# Reading a Mixed-Charge Surface: A Nanobody Against Molybdopterin Converting Factor Subunit 1

How does a binder grip a surface where acids, bases and greasy side chains sit almost shoulder to shoulder? That is the problem posed by the archaeal molybdopterin converting factor subunit 1. At the chosen site, the acids E13, E20, E39 and E43 lie near the bases K40 and H41, while L17, V21, I22, I36 and P42 offer patches of hydrophobic surface. A side chain that suits one neighbor may offend the next.

Target sequence: MKVKVKYFASHREATGLDEEVISIDDEKSVSELFDILSEKHPELAKFKKHTLFSINRQYANLDTKLKDNDELAMFPPVSGG

The binder is a nanobody, a single antibody domain that reaches its target mainly through three loops, CDR1, CDR2 and CDR3. Residues are numbered sequentially along each chain, not by an antibody scheme.

Starting nanobody: EVQLVESGGGLVQAGGSLRLSCAASGSSLNSQLLRWYRQAPGKQRELVASIKDDGSTRYVDSVKGRFTISRDNAENTLYLQMNSLKPEDTAVYYCWDPGPYGSTKAYWGQGTQVTVSS

Co-folded model of the target and the binder:
């Protein structure tokens, strides 16, 4: 399956990318995919506790399973302003 | 599969220069983003420089004005020109490529040792 990952704000700066596509063989949770991305992007790992996720523009939990062609977005909590 | 090979490292006196190269085989270097990292003994690997597809570059503060990242698409090679080298630049230098479309892993070279003597 393929998942499009979108990076915003500090996550975009950490990865240097606006988005990328990830091909995974098995069904993965948001948490599991974040761990894969953190190995790929060393600067991303420190953000796990400070990341909100959405799947297809709906908030998602770390336990939420990703499906083929999902768009996973990650961004920091609202900082105000 | 992307295979990355760094070269150009060596022993140099403080104030000297080295040019590192990272050649890719098996496929082209990533078109969107490439980076250099370094790892000093006993320390974590740290970002040194990056270059994006629009030509924009970023550098860690400690190397700004001294190091220049560049790429040559025709030669499928990433470069790091290192000038005004200091003993604290001593490290193994690695190139980094996020891999082809869909990749779950980044690709790292084997590394090239840079040693700057005082």
């Amino acid at each position: 399956m393929k998942v499009k990952v979108k990076y915003f704000a500090s996550h975009r700066e950490a990865t240097g990318l606006d988005e990328e596509v990830i091909s995974i063989d098995d069904e993965k949770s948001v948490s599991e995919l974040f761990d894969i991305l953190s190995e790929k992007h060393p600067e991303l790992a420190k953000f796990k506790k400070h990341t909100l996720f959405s799947i297809n523009r709906q908030y998602a939990n770390l336990d939420t399973k990703l499906k083929d062609n999902d768009e996973l977005a990650m961004f920091p909590p609202v900082s105000g302003g | 599969e992307v295979q990355l090979v760094e070269s150009g490292g060596g022993l140099v006196q403080a104030g000297g220069s080295l040019r590192l190269s990272c050649a890719a085989s098996g496929s082209s270097l990533n078109s969107q983003l490439l980076r250099w990292y370094r790892q000093a003994p006993g320390k974590q690997r740290e970002l040194v420089a990056s270059i994006k597809d629009d030509g924009s570059t970023r550098y860690v503060d400690s190397v700004k004005g001294r190091f220049t990242i560049s790429r040559d698409n025709a030669e499928n090679t990433l470069y790091l020109q290192m000038n005004s080298l200091k003993p604290e630049d001593t490290a193994v230098y690695y190139c980094w490529d996020p891999g082809p479309y869909g990749s779950t892993k980044a690709y790292w070279g084997q590394g090239t040792q840079v040693t700057v003597s005082s």

Every structure and ranking below is computed, not measured, and whether any of these designs really binds is unknown. Each mutant is compared with the template, the best design so far. A mutant that ranks better becomes the new template; otherwise its mutations are dropped.

## P98N/K105T

Both mutations fall in CDR3. In the template, P98 offers K40 of the target a backbone hydrogen bond, and K105 only grazes that same lysine. What might a polar side chain at 98 and a smaller, uncharged one at 105 do?

Result: the mutant ranks better, and both mutations carry forward. N98 keeps the backbone bond to K40 and adds a hydrogen bond to E20, while T105 still only brushes K40. In CDR1, Q32 now reaches L17 and the backbone of E19. A likely reason is that asparagine gives E20 a polar partner that proline cannot, though K105T may contribute too.

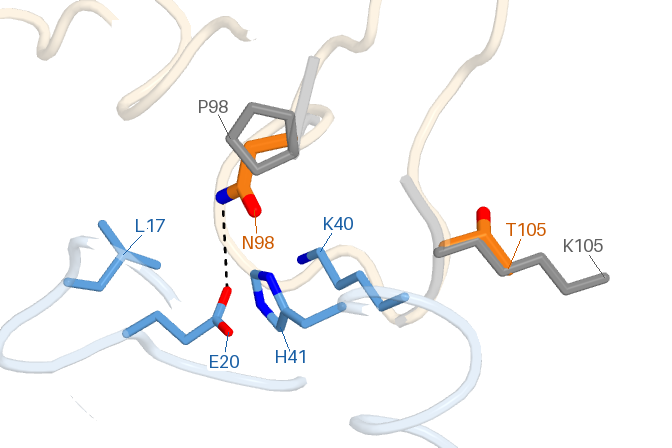
Close-up of P98N and K105T with target residues L17, E20, K40 and H41; the old side chains are gray, the new ones orange and the target's residues blue. Here and below, any dashes link polar atoms that lie close in one sampled model; some don't hold up in repeat predictions, and the text doesn't count them.

## R58Y/N98D

R58, in CDR2, hydrogen-bonds to the backbone of the target's E13 and lies against that residue. N98 contacts E20 and K40, as just described. Can tyrosine stand in for the arginine while aspartate replaces the asparagine?

Result: predicted affinity falls sharply, and the template stays. The model finds no placement it trusts, so the new contacts cannot be read. Both changes make the binder less positive near target acids, which may explain the drop, but the pair does not show which matters more.

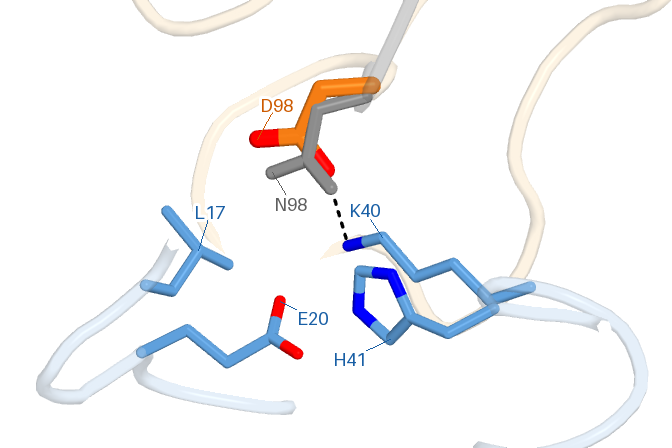
Close-up of N98D with target residues L17, E20, K40 and H41.

## Q32D/T104P

Q32 in CDR1 rests on L17 and hydrogen-bonds to the backbone of E19. T104 in CDR3 sits against I36. How much does the interface depend on these two?

Result: the mutant ranks level with the template, which is kept. D32 merely grazes L17 and loses the bond to E19. P104 touches I22, S23, I36 and K40, all lightly, and N98 picks up a hydrogen bond to K40. Perhaps small losses and gains cancel out.

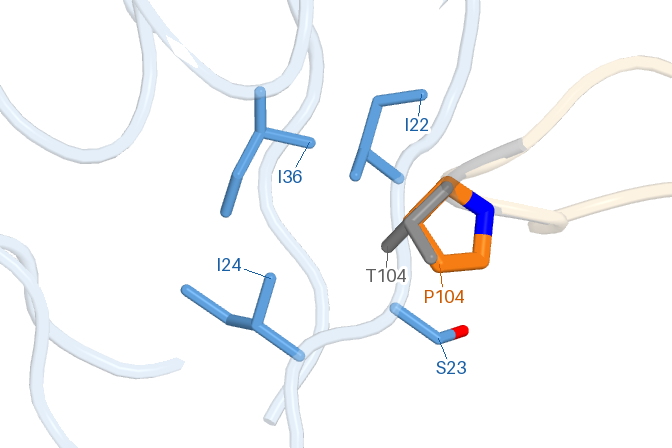
Close-up of T104P with target residues I22, S23, I24 and I36.

## Y101F/G102E

Y101, in CDR3, lies against K2 and V21 of the target. Its neighbor G102 pairs backbone to backbone with V21 and S23. What if the tyrosine loses its hydroxyl and the glycine gains an acidic side chain?

Result: the modelled interface deteriorates badly, and the template stands. E102 does form a salt bridge with K2 and leans on V21, but it keeps only the backbone bond to S23, and F101 loses lasting contact with the target. The new charge pair apparently does not make up for what is lost.

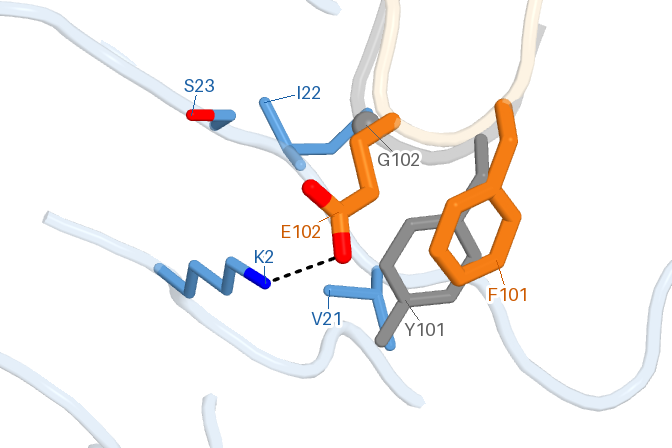
Close-up of G102E and Y101F with target residues K2, V21, I22 and S23.

## Y101W/A106F

Here Y101 becomes a larger aromatic. A106, near the end of CDR3, just touches K40 and becomes aromatic as well. Is there room for more bulk on this loop?

Result: the pair is expected to hurt, and by a wide margin; neither mutation is kept. The model cannot settle on a dependable pose. Added size at one or both positions may be hard to accommodate, but the two effects cannot be separated.

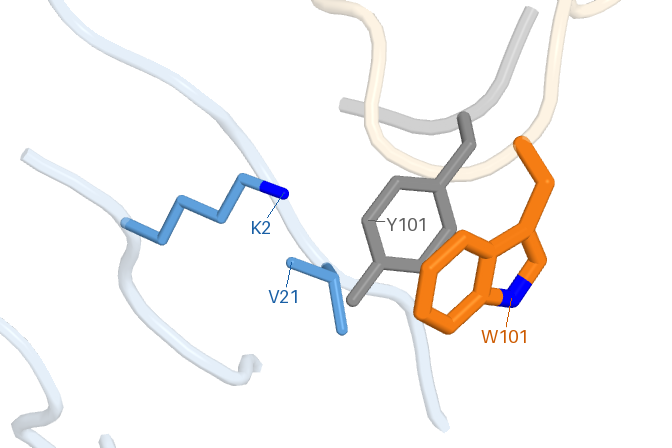
Close-up of Y101W with target residues K2 and V21.

## N98E/A106E

N98 hydrogen-bonds to E20 through its side chain and to K40 through its backbone, while A106 grazes K40. Might two glutamates exploit that lysine?

Result: the mutant ranks far worse, leaving the template unchanged. No reliable pose emerges, so any attraction to K40 goes unseen. Glutamate at 98 would bring a negative charge toward the negative E20, a plausible cause, though A106E may share the blame.

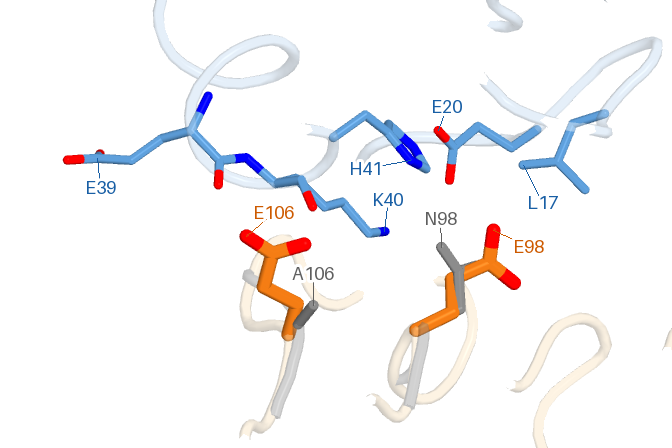
Close-up of N98E and A106E, laid onto the earlier design's pose, with target residues L17, E20, E39, K40 and H41.

## N98P/T104V

This mutant returns position 98 to the proline of the starting design and swaps T104, which rests on I36, for the more hydrophobic valine. Does extra greasiness pay for a lost polar group?

Result: predicted affinity drops steeply, and the template remains. P98 keeps its backbone bond to K40 but no longer bonds to E20. V104 moves its contact from I36 to I22. Elsewhere, Y37 gains contact with P42, while R35 loses its bond to H41. The missing polar partner for E20 is one likely factor, yet T104V came along with it.

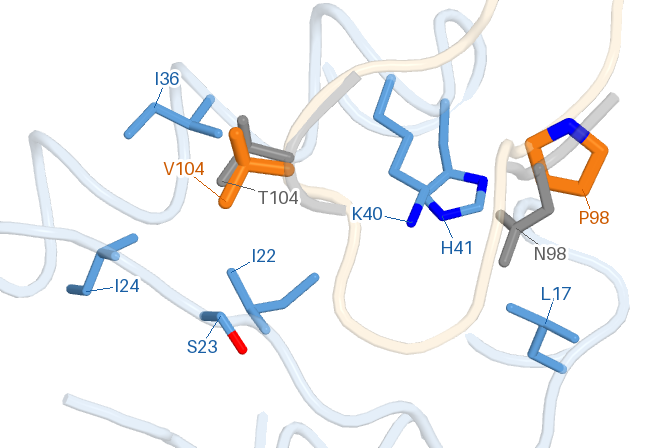
Close-up of T104V and N98P with target residues L17, I22, S23, I24, I36, K40 and H41.

## K52Q/G102K

K52, in CDR2, lightly touches G16 and D18. G102 holds its two backbone bonds to V21 and S23. What follows when the lysine becomes neutral and the glycine gains a long, positive side chain?

Result: the mutant ranks worse, and both mutations are dropped. Q52 actually gains a hydrogen bond to the backbone of G16. K102, however, keeps only the bond to S23, and T104 loses I36. The lost backbone bond may outweigh the gain at 52, but this pair cannot prove it.

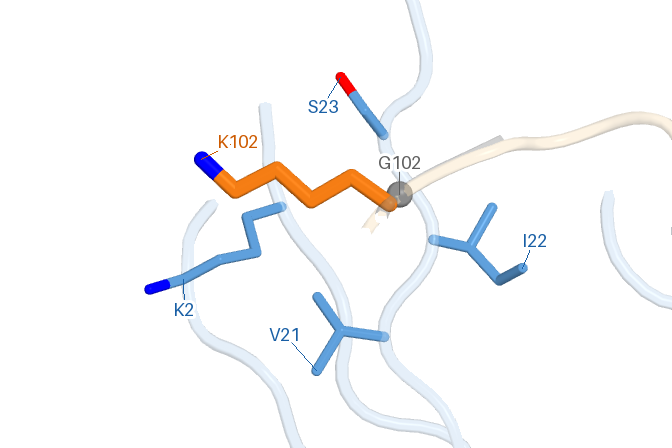
Close-up of G102K with target residues K2, V21, I22 and S23.

## R35S/Y101D

R35, in CDR1, is a busy residue: it forms a salt bridge with E43 and hydrogen bonds to H41 and the backbone of T15. Y101 covers K2 and V21. Can a short serine and an acidic aspartate take over?

Result: the double mutation is predicted to destabilize the complex strongly, so the template is untouched. The model has no trustworthy pose to offer. Serine carries no charge with which to answer E43, a probable part of the problem; the share due to Y101D is unknown.

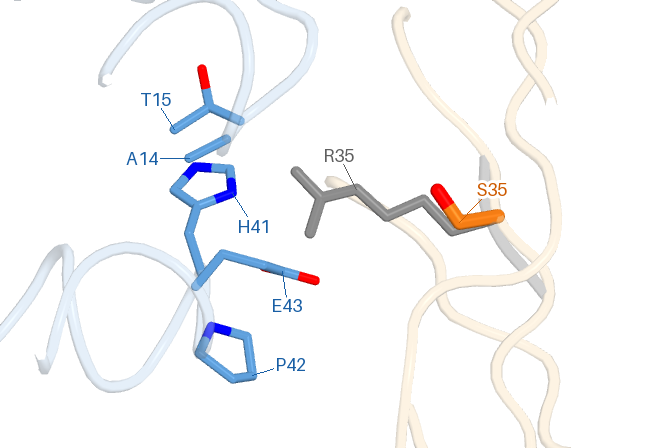
Close-up of R35S, laid onto the earlier design's pose, with target residues A14, T15, H41, P42 and E43.

## R58K/S103N

R58 bonds to the backbone of E13 and rests on it. S103, in CDR3, uses its own backbone to bond to K40. Is a positive charge all that position 58 needs, and does the side chain at 103 matter?

Result: the mutant ranks worse, though not drastically, and the template stays. K58 forms a salt bridge with E13 but lacks arginine's bond to the backbone there. N103 keeps its backbone bond to K40. Charge alone may not fully replace arginine, although S103N could also contribute.

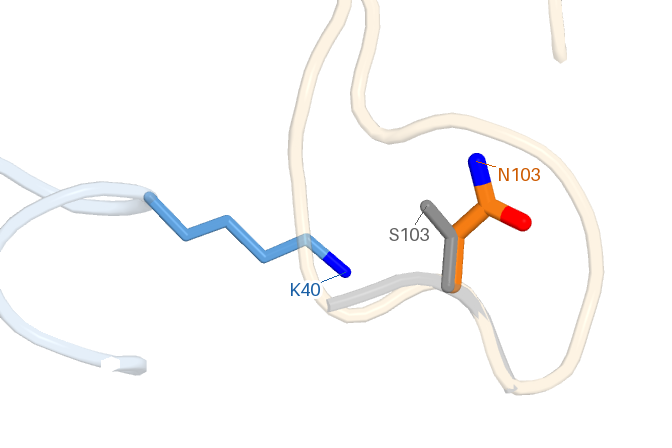
Close-up of S103N with target residue K40.

## L33W/T105N

L33, in CDR1, nestles against L17, a hydrophobic match. T105 skims K40. Would a bigger aromatic at 33 and a different polar residue at 105 serve better?

Result: the modelled interface suffers a large setback, and neither mutation survives. The prediction gives no firm pose from which to read contacts. Tryptophan is much bulkier than leucine, so crowding is a reasonable guess, but T105N is not cleared.

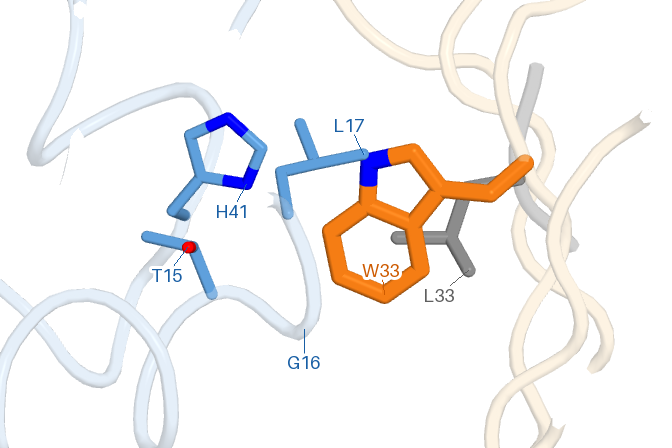
Close-up of L33W with target residues T15, G16, L17 and H41.

## Y101N/S103I

Y101 spans K2 and V21; S103 bonds to K40 through its backbone. What does the loop do when the aromatic gives way to a small polar residue and the serine to a hydrophobic one?

Result: predicted affinity falls, and the template holds. N101 still touches V21 but not K2. I103 preserves the backbone bond to K40, and T104 gains contact with I22. The smaller asparagine probably covers less of the target than tyrosine did, while the effect of I103 is unresolved.

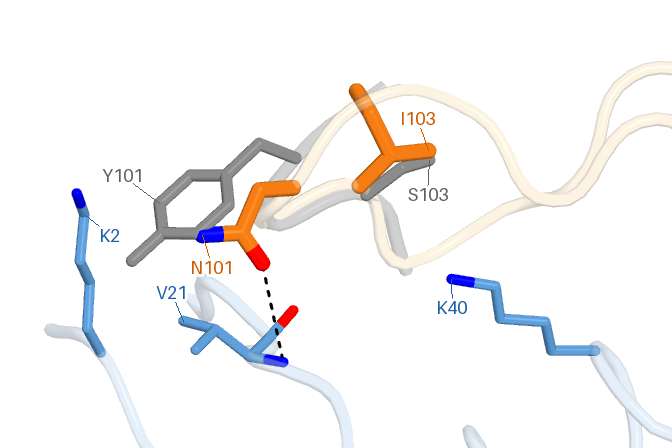
Close-up of S103I and Y101N with target residues K2, V21 and K40.

## R58Y/G102V

Tyrosine is tried at 58 again, this time beside a valine at G102. The arginine holds E13; the glycine pairs with V21 and S23. Can hydrophobic contact compensate for the polar bonds?

Result: the mutant ranks far worse and is set aside. V102 leans on K2, V21 and S23, yet both backbone bonds at 102 vanish. Y58 makes no lasting contact, and Q32 loses E19. The new hydrophobic contact seems a poor trade for so many lost hydrogen bonds.

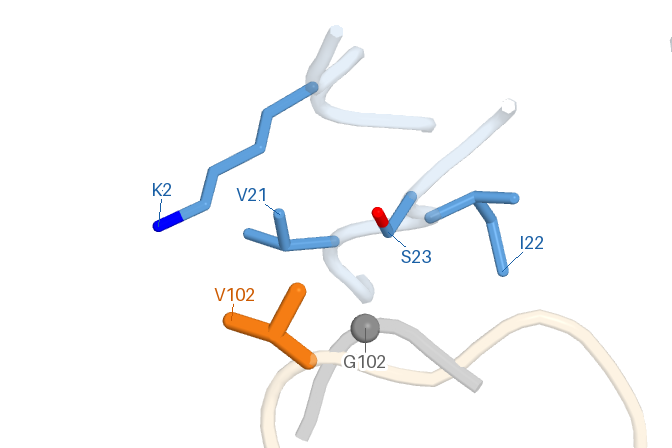
Close-up of G102V with target residues K2, V21, I22 and S23.

## N98Y/T104P

N98 bonds to E20 and K40, and T104 rests on I36. Proline at 104 has appeared before, alongside Q32D. What happens when it is paired with a tyrosine at 98, which is both polar and aromatic?

Result: predicted affinity rises, and Y98 and P104 join the template. Y98 keeps the hydrogen bond to E20 and the backbone bond to K40, and also lies against both residues. P104 makes only light contacts. Y37 gains P42 and K52 gains the backbone of G16, whereas Q32 lets go of L17 and E19, and G102 keeps S23 but not V21. Tyrosine's larger surface is the likely benefit, though the pair does not isolate it.

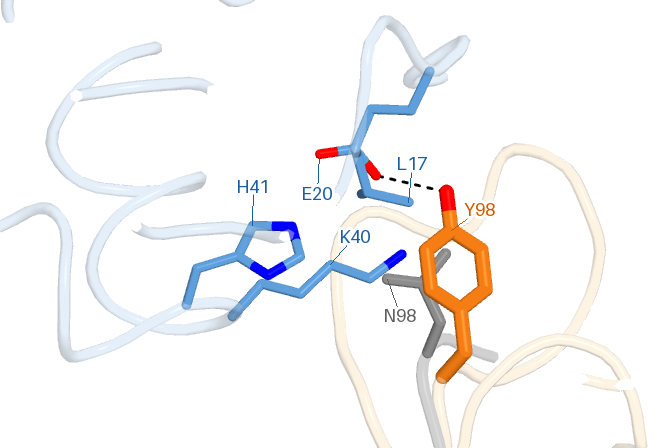
Close-up of N98Y with target residues L17, E20, K40 and H41.

## G102K/S103N

Against the new template, lysine returns at 102 and asparagine at 103. G102 now has one backbone bond, to S23, and S103 has its own to K40. With less to lose at 102, is a side chain tolerated?

Result: the pair is expected to hurt, and the template stays as it is. Both backbone bonds survive, and K102 rests on V21. But K102 also lies close to the target's K2, and two positive charges repel, which may account for the decline.

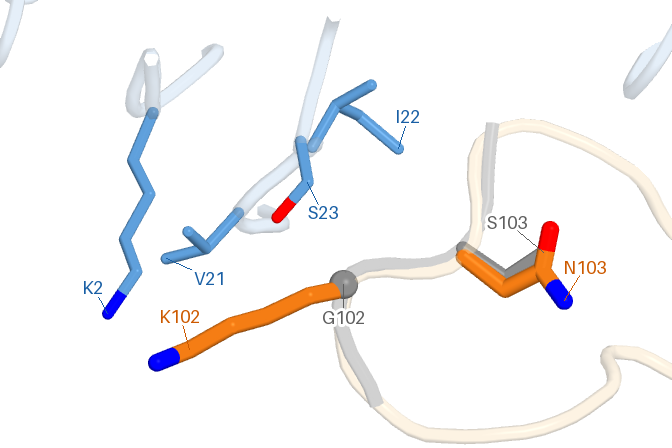
Close-up of G102K and S103N with target residues K2, V21, I22 and S23.

## Y98D/G102I

Y98 now contacts both E20 and K40, and G102 bonds to S23. How do an acid at 98 and a branched hydrophobic residue at 102 fare?

Result: the mutant ranks far worse, so both changes are discarded. No believable pose remains. Aspartate gives up the aromatic surface and puts a negative charge near E20, a likely handicap; G102I adds a second suspect.

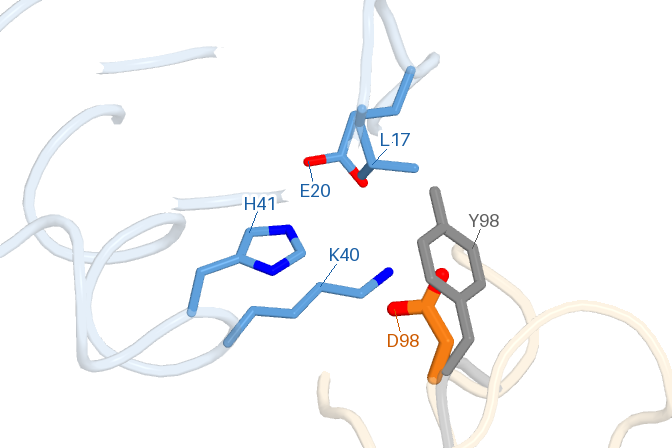
Close-up of Y98D, laid onto the earlier design's pose, with target residues L17, E20, K40 and H41.

## S103W/P104Y

S103 contributes a backbone bond to K40, and P104 lightly touches I22, S23, I36 and K40. Could two large aromatics fill this stretch more completely?

Result: the modelled interface deteriorates severely, and the template persists. The model cannot place the mutant with confidence. Two bulky neighbors replacing two small residues may simply be too much, but the contacts cannot confirm it.

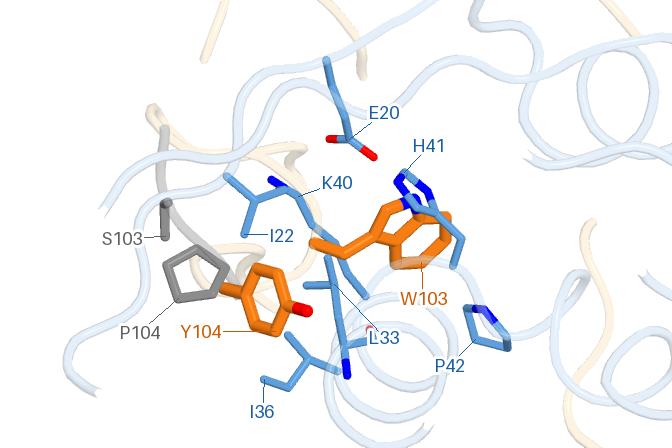
Close-up of P104Y and S103W, laid onto the earlier design's pose, with target residues E20, I22, L33, I36, K40, H41 and P42.

## Y98K/T105W

Y98 touches acidic E20 and basic K40; T105 just grazes K40. Would a lysine at 98 pair with the acid, and would a tryptophan at 105 find something to cover?

Result: the double mutation is predicted to destabilize the complex greatly, and it is not adopted. No dependable pose shows whether K98 ever meets E20. The nearby K40 would repel a second positive charge, one possible reason, while bulky W105 is another.

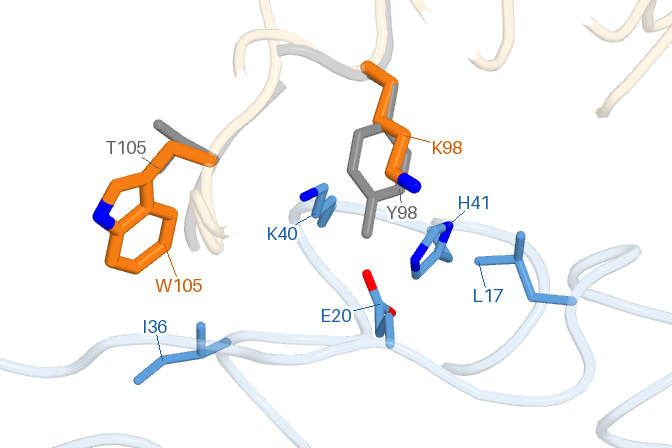
Close-up of Y98K and T105W, laid onto the earlier design's pose, with target residues L17, E20, I36, K40 and H41.

## R35A/Y98D

R35 still binds E43, H41 and the backbone of T15, and Y98 still contacts E20 and K40. What is left if the first becomes alanine and the second aspartate?

Result: predicted affinity collapses, and the template is retained. Again the model yields no pose to rely on. Alanine can neither pair with E43 nor hydrogen-bond through its side chain, and aspartate sits poorly beside E20, so both changes plausibly do harm.

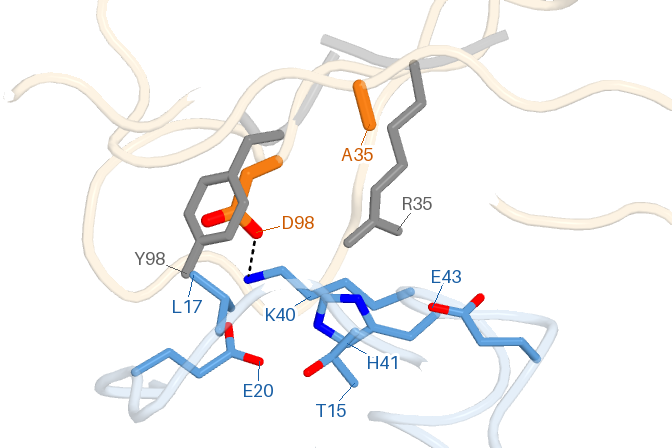
Close-up of Y98D and R35A with target residues T15, L17, E20, K40, H41 and E43.

## The final design

The overall best is the template carrying P98Y/T104P/K105T relative to the start. It ranks far better than the starting design, and its predicted interface is moderately confident.

Final nanobody: EVQLVESGGGLVQAGGSLRLSCAASGSSLNSQLLRWYRQAPGKQRELVASIKDDGSTRYVDSVKGRFTISRDNAENTLYLQMNSLKPEDTAVYYCWDYGPYGSPTAYWGQGTQVTVSS

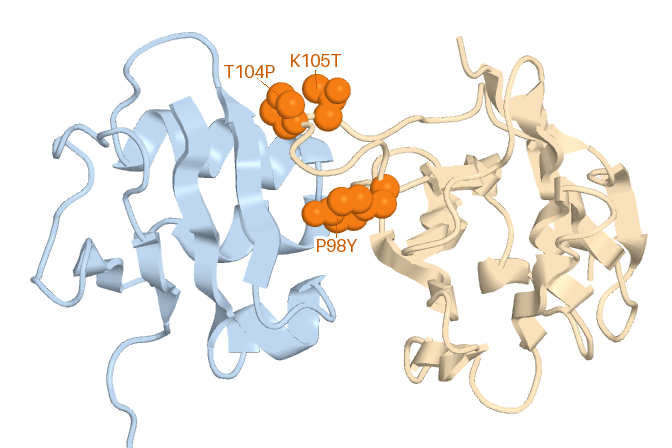
The whole final complex, with the target in pale blue, the binder in pale orange and the side chains that differ from the start as orange spheres.

## What this target wants from a binder

The predictions favor a neutral side chain at 98 that can hydrogen-bond to E20, with aromatic surface as a probable bonus. Asparagine and then tyrosine both arrive in mutants that rank better. Every mutant with an acid there ranks far worse, as do the single tries of lysine and of a return to proline, always with a partner mutation.

They also favor arginine at 35, facing E43, H41 and T15, and at 58, beside E13. Serine and alanine at 35 and tyrosine at 58 all accompany large losses, while lysine at 58 accompanies a smaller one.

At 101, tyrosine outranks each mutant carrying phenylalanine, tryptophan, aspartate or asparagine. At 102, glycine looks best: acidic, basic and hydrophobic replacements all come with losses, and backbone pairing with the target's strand is often reduced. None of these changes was tested alone, so the lessons are strong hints, not proofs.

Some contacts need less from the side chain. S103 reaches K40 through its backbone, which asparagine and isoleucine preserve, yet no replacement there ranks better. Leucine at 33 suits L17, and the one tryptophan tried there fares badly in its pair. W96, Y37 and W108 contact K40 and H41, E43 and P42, and P42 respectively; they were never varied, so their importance is only inferred.

What should a designer avoid? Above all, negative charge near E20, loss of the positive charge facing E43, and large aromatics crowded into the end of CDR3, where small residues at 103 to 106 are favored. On a surface this mixed, the predictions reward side chains that satisfy several neighbors at once over those that chase a single charge.